The target was a protein from Rhodospirillales annotated as argininosuccinate lyase, possibly a single domain of it. Its binding site combined beta strands with loops in which acidic and hydrophobic residues lay side by side.

Target sequence: MKNVAAKALLVVSSLFLMHGAALAGQQDFTIVNKTGYALKHIYVSENNNNSWDEDILGRDVLENGEYFEVSFGKAEKVCKWDMKVVYDDGESAVWSGLNLCQISKLTLKWNKNTGVTSAQTE

The binder was a 119-residue nanobody, numbered here sequentially along the chain and not by an antibody scheme.

Starting sequence: EVQLVESGGGVVQPGRSLRLSCAASGFSLSSNWMSWVRQAPGKGLEWIGDITRRHIRRYNPSLKSLVTISRDDSTNTLYLQMNSLRAEDTAIYYCAKGFSRKTGDADLWGKGTLVTVSS

Modelled complex:
Amino acid sequence: MKNVAAKALLVVSSLFLMHGAALAGQQDFTIVNKTGYALKHIYVSENNNNSWDEDILGRDVLENGEYFEVSFGKAEKVCKWDMKVVYDDGESAVWSGLNLCQISKLTLKWNKNTGVTSAQTE
Amino acid sequence: EVQLVESGGGVVQPGRSLRLSCAASGFSLSSNWMSWVRQAPGKGLEWIGDITRRHIRRYNPSLKSLVTISRDDSTNTLYLQMNSLRAEDTAIYYCAKGFSRKTGDADLWGKGTLVTVSS
């Protein structure tokens, strides 16, 4: 795999289900890998944090085409999170200020022609 | 001694709910990533889900609506709540520390607890 750019693009693919009226604790989402490559790490941290906190893959690798459900639990109040994904070759992409209270699905894609990793939200 | 001991398994009727416990000794759950994994008769390991130190949970999408993982750090105990049990949920259920879905290995396995869903 050849990652020549560490660019991240947020593509909002609203399917009419994203409303600001979402109830508290609705940071839950599905993450989908459609990049064509394995993701070695997915870090998340609160938007105002100066360091990366949790790798939500643990020791796993998220293969192309795989997905899983992420749940933050009812006590979590923070909606805005930063995310870093790391490919198995060490290249990475970063998004800041993702409003997980308004996102139910996040699909990661990689464009071979531009070298850009995008996050398509729903 | 460092160990994980599951409990709460047994024979249950279809449609019922069951909560499994996993007691950790010799180390603190609060510093560790923990997983639930099951193995049905004649099948490989099936990852159920994980819980991180910050209580972020990941779930196998096929089981998301049926299970809830929680933990109580004050009692050093991990939980798996299972609802609307079906015959195909019959399995040995394990808790694990440091489980990898890709290798099937973990730093520490529990002893396992058998759940049999049968009328």

All structures and effects described here were computed, not measured. Each trial modified the best design so far and was ranked against it.

The first trial, I56T, changed a CDR2 isoleucine that rested against target Phe72. Predicted binding was reduced, and the starting design stayed. The variant could not be placed reliably, but a smaller, polar side chain plausibly suited this hydrophobic spot less well.

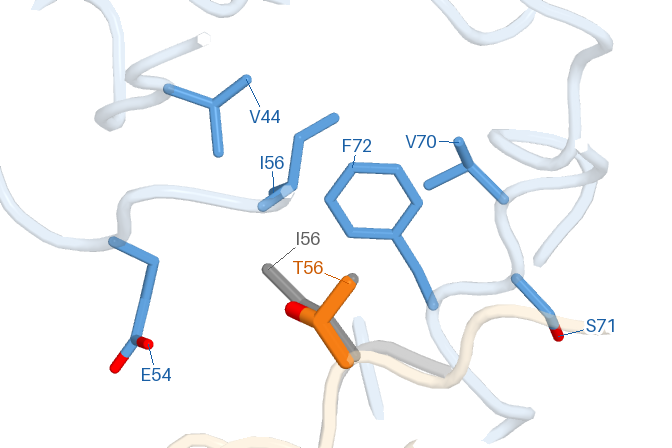
I56T overlaid on the earlier pose near target Val44 and Phe72, with the old side chain gray, the new one orange and target residues blue. These views use one predicted model apiece and draw its polar contacts as dashes; only those that persist from model to model count as bonds in the text.

Trial 2 combined T52R, R54K and R101P. In CDR2, Thr52 grazed target Glu54, and Arg54 formed salt bridges with target Glu46 and Asp53. In CDR3, Arg101 held target Asp60 through a salt bridge and a backbone hydrogen bond. With these substitutions, the modelled binder appeared to underperform the best design so far. Its pose was uncertain. Proline lacks both charge and a backbone NH, which may have mattered, but no single substitution could be blamed.

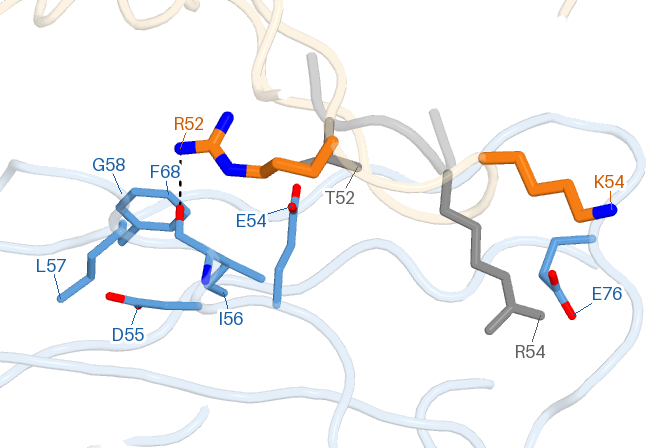
T52R and R54K, with target residues including Glu54, Ile56 and Glu76.

Trial 3 joined W33I, H55E and R57P. Trp33 of CDR1 lay across the target loop from Asp55 to Gly58. In CDR2, His55 brushed target Ser71 and Phe72, while Arg57 paired backbone to backbone with that serine. The target was predicted to be engaged less well than by the starting design. No dependable pose emerged. Proline may have disturbed the backbone pairing, though the three effects were inseparable.

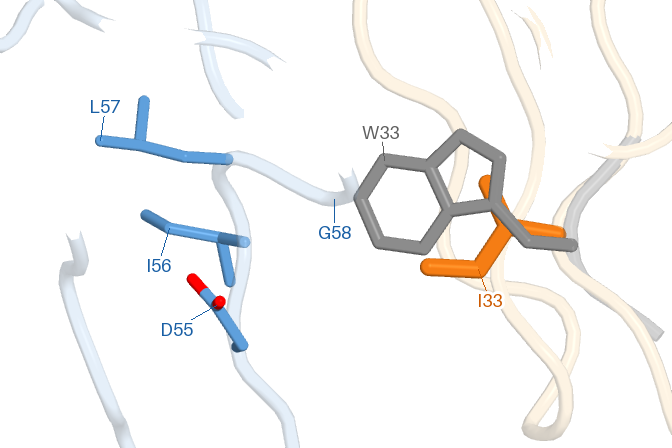
W33I overlaid on the earlier pose beside target Asp55 to Gly58.

Trial 4 tested W33Y alone, replacing the same tryptophan on the target loop. The computed effect was favorable, and the substitution was kept. Tyr33 packed against target Ile56, Leu57 and Gly58 and hydrogen-bonded to the backbone of the first two. Elsewhere, binder Arg101 gained a salt bridge to target Glu66, while binder Lys64 lost one to target Glu69. A less bulky side chain probably fitted the loop better.

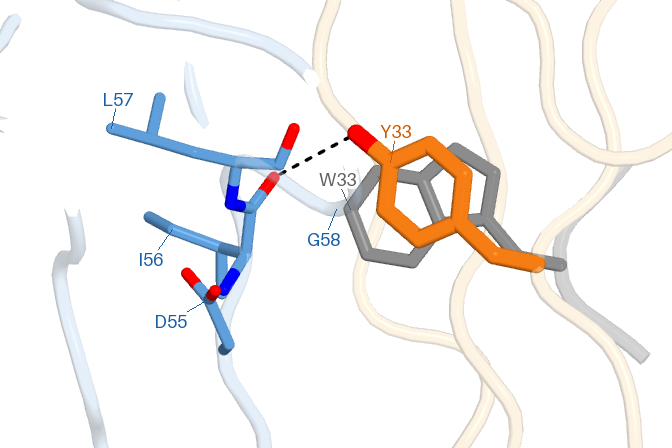
W33Y beside target Asp55, Ile56, Leu57 and Gly58.

In trial 5, K102S removed a CDR3 lysine paired with target Glu63. Predicted binding was roughly preserved, and the lysine stayed. Ser102 made a backbone hydrogen bond to target Asp60, so either this compensated or the salt bridge had contributed little.

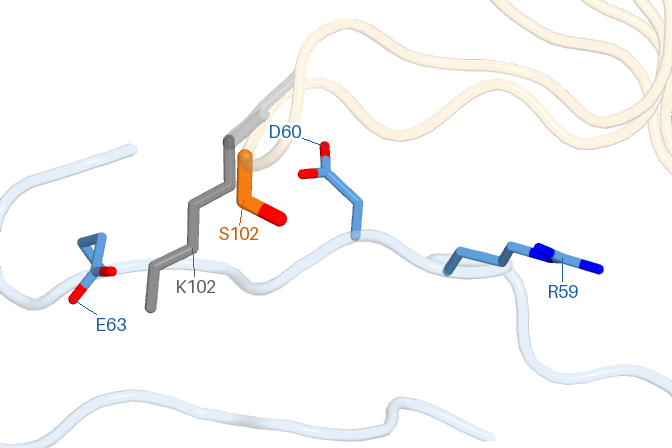
K102S with target Arg59, Asp60 and Glu63.

Trial 6, R58W, replaced a CDR2 arginine that touched target Leu57 and Phe68 and formed a salt bridge with target Asp60. Carrying it, the nanobody was predicted to be a far weaker binder, and it was set aside. Its placement was unresolved. Arginine offers a flexible, nonpolar stem with a charged tip, a combination that a rigid, neutral ring presumably could not replace.

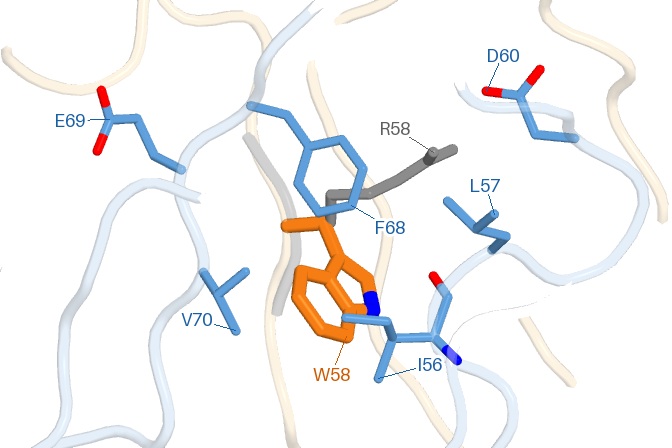
R58W overlaid on the earlier pose near target Leu57, Asp60 and Phe68.

Trial 7 was R53K in CDR2. The arginine hydrogen-bonded to the backbone of target Asp53 and met target Glu54 through packing, a salt bridge and a backbone hydrogen bond. Computed binding was essentially unchanged, and the arginine remained. Lys53 retained only the backbone bond to Glu54, suggesting that the side-chain contacts added little.

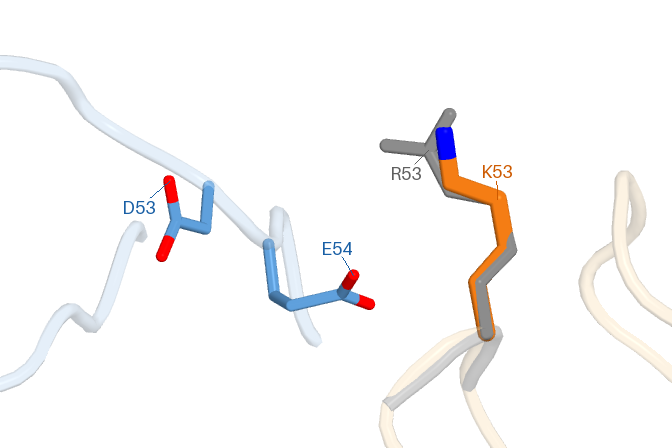
R53K beside target Asp53 and Glu54.

Trial 8, R57M, changed the arginine that lay against target Ser71 and paired with its backbone. In the prediction, the variant appeared to outbind the best design so far, and it was carried forward. Met57 kept both contacts and also reached target Phe72, although binder Lys102 lost its salt bridge. Methionine's affinity for aromatic rings was a likely reason for the predicted gain.

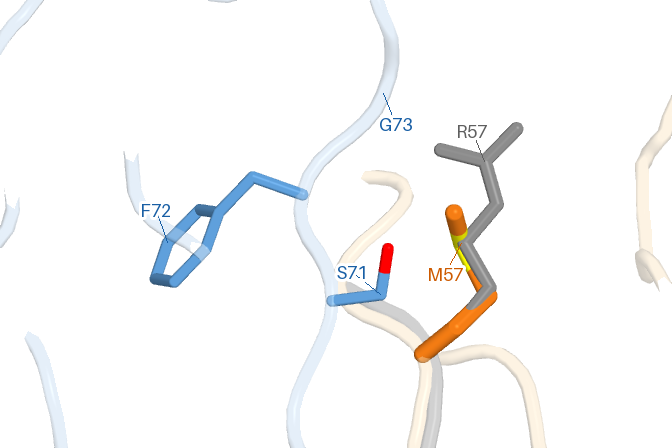
R57M with target Ser71, Phe72 and Gly73.

Trial 9 introduced R54F. Binder Arg54 now leaned on target Trp81 and formed salt bridges with target Glu46 and Glu76. With phenylalanine in place, the target was predicted to be engaged far worse, so the arginine stayed. Phe54 packed only against target Asp53. Losing a positive charge among acidic residues probably explained the drop.

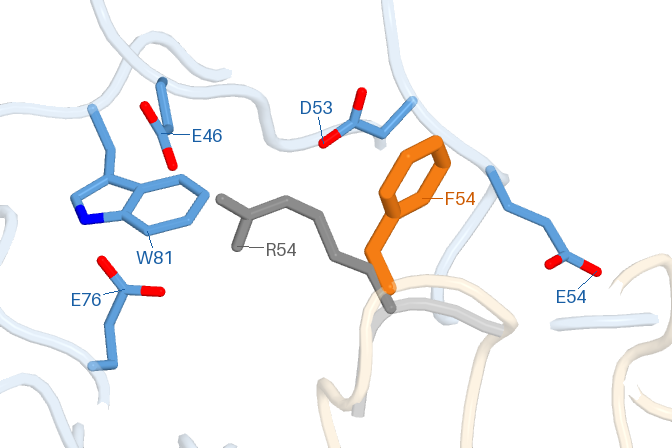
R54F among target Glu46, Asp53, Glu76 and Trp81.

Trial 10, I56V, shortened the binder isoleucine, which now touched target Phe72 and Trp81. The computed effect was unfavorable, and valine was not adopted. Val56 reached Phe72 but not Trp81, suggesting that it left hydrophobic space unfilled.

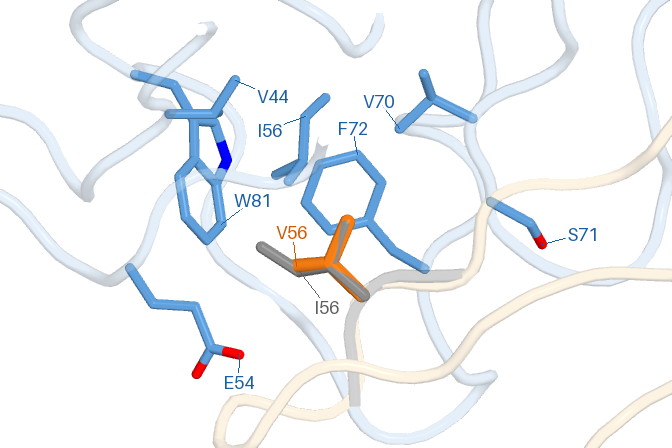
I56V near target Val44, Phe72 and Trp81.

Trial 11, I56K, put a charge where the isoleucine met those two rings. Predicted binding was severely impaired, and the isoleucine stayed. Yet Lys56 touched target Val44, Ile56, Val70 and Phe72, hydrogen-bonded to the backbone of that Val44, and paired with target Asp53. These contacts alone did not explain the result. Burying a charge may have been costly, and binder Arg54 also lost its salt bridges.

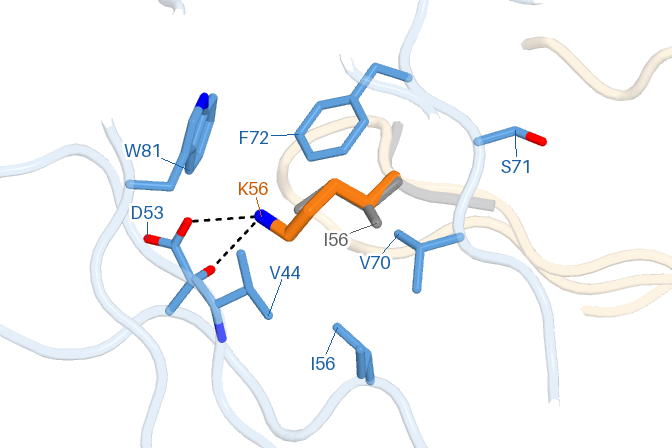
I56K among target Val44, Asp53, Val70 and Phe72.

Trial 12, I56F, offered the same target rings an aromatic partner in place of isoleucine. Carrying it, the nanobody was expected to bind far more weakly, and it too was discarded. No reliable pose was found, but the ring may have been too large or the wrong shape.

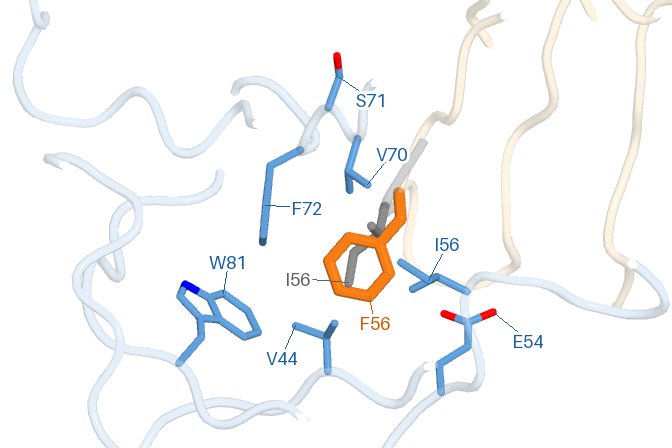
I56F near target Val70, Phe72 and Trp81.

Trial 13 combined S31D, R54K and S100N. Ser31 of CDR1 had no lasting contact, binder Arg54 met target Glu46, Glu76 and Trp81, and Ser100 of CDR3 skimmed target Arg59. Predicted binding improved, and all three were kept. Asp31 and Asn100 behaved like the serines, Lys54 traded the arginine's contacts for packing against target Glu54, and binder Ile56 gained contact with target Ile56. The contacts gave no clear explanation, and no substitution could be credited alone.

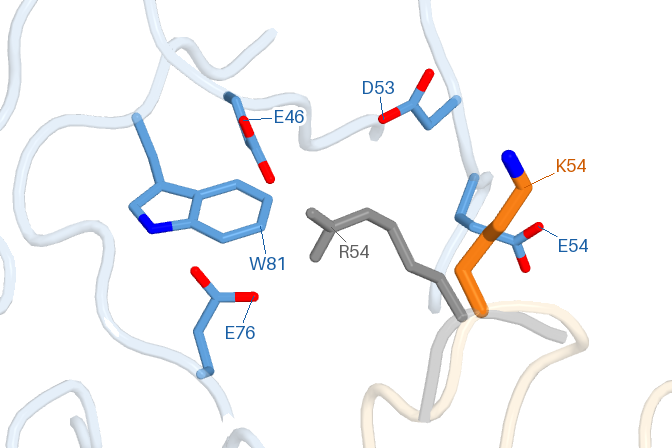
R54K with target Glu46, Glu54, Glu76 and Trp81.

Trial 14, N100Y, enlarged the residue that only just reached target Arg59. The modelled variant appeared to match the best design so far, so the asparagine remained. Tyr100 lay against target Arg59 and Asp60, and binder Arg101 gained a hydrogen bond to the backbone of target Val61. The added contacts apparently brought no net benefit.

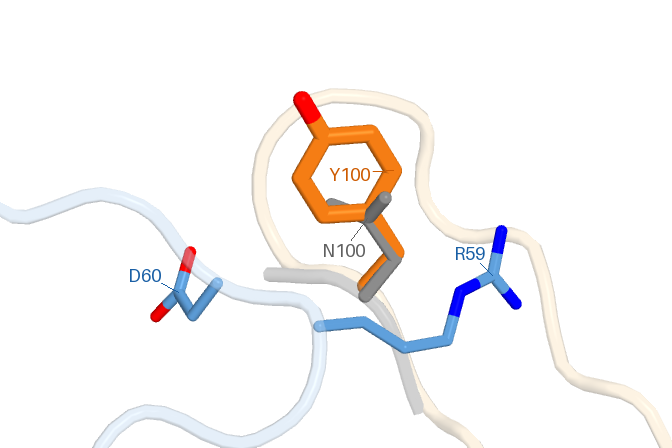
N100Y beside target Arg59 and Asp60.

Trial 15, Y33L, replaced the tyrosine that covered target Ile56 to Gly58 and hydrogen-bonded to that isoleucine's backbone. Computed binding was improved, and leucine was adopted. Leu33 touched only target Ile56, while binder Asn100 gained a hydrogen bond to the backbone of target Arg59. The tyrosine's hydrogen bond thus seemed dispensable, and a compact side chain may have let the loops settle together.

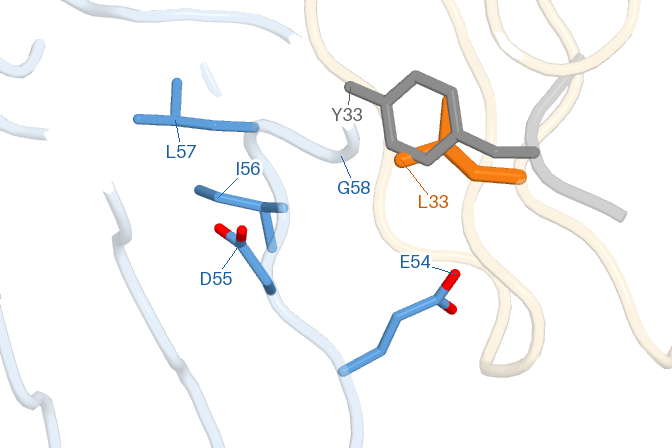
Y33L beside the target loop from Glu54 to Gly58.

Trial 16 was R101K. The arginine formed salt bridges with target Asp60 and Glu66 and hydrogen-bonded to the backbone of target Val61. With lysine in place, the target was predicted to be engaged far worse, and the arginine stayed. Lys101 held Asp60 but neither of the other partners. Charge alone was apparently insufficient, since arginine's broad guanidinium group can reach several acceptors more readily.

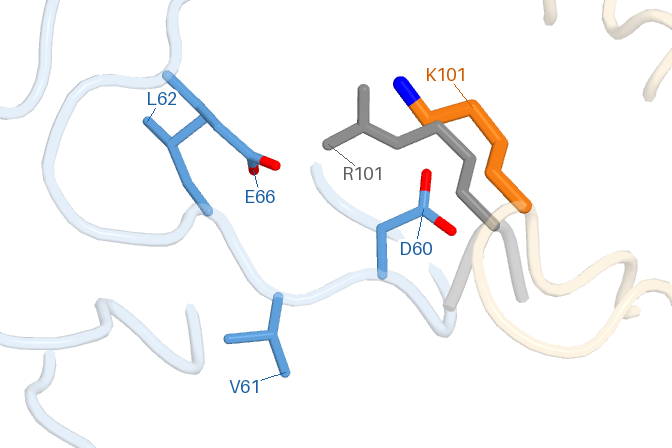
R101K with target Asp60, Val61 and Glu66.

The best design overall came from trial 15. It differed from the start by S31D, W33L, R54K, R57M and S100N, and was predicted to bind far better, with a confidently modelled interface.

Final sequence: EVQLVESGGGVVQPGRSLRLSCAASGFSLSDNLMSWVRQAPGKGLEWIGDITRKHIMRYNPSLKSLVTISRDDSTNTLYLQMNSLRAEDTAIYYCAKGFNRKTGDADLWGKGTLVTVSS

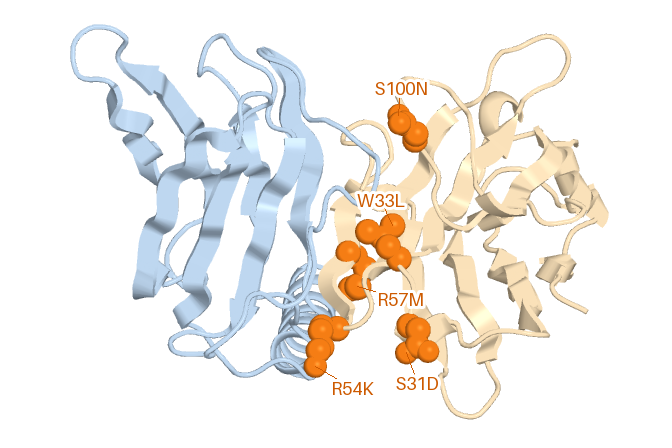
The final complex, with the target pale blue, the binder pale orange and side chains differing from the start as orange spheres.

For this target, the predictions favored a closely fitted hydrophobic center flanked by positive charges. On the binder, that meant isoleucine at 56 and methionine at 57 against target Phe72, a compact leucine at 33 against target Ile56, and backbone pairing from positions 57 and 59 to target Ser71 and Glu69. Arginines were favored at 58 and 101, around target Asp60, along with a basic residue at 54. Binder positions 53, 100 and 102 tolerated the single substitutions tried. The changes to avoid were aromatic rings at 54, 56 or 58, a smaller, polar or charged residue at 56, and lysine at 101. Prolines at 57 and 101 were also suspect, though tested only in combination.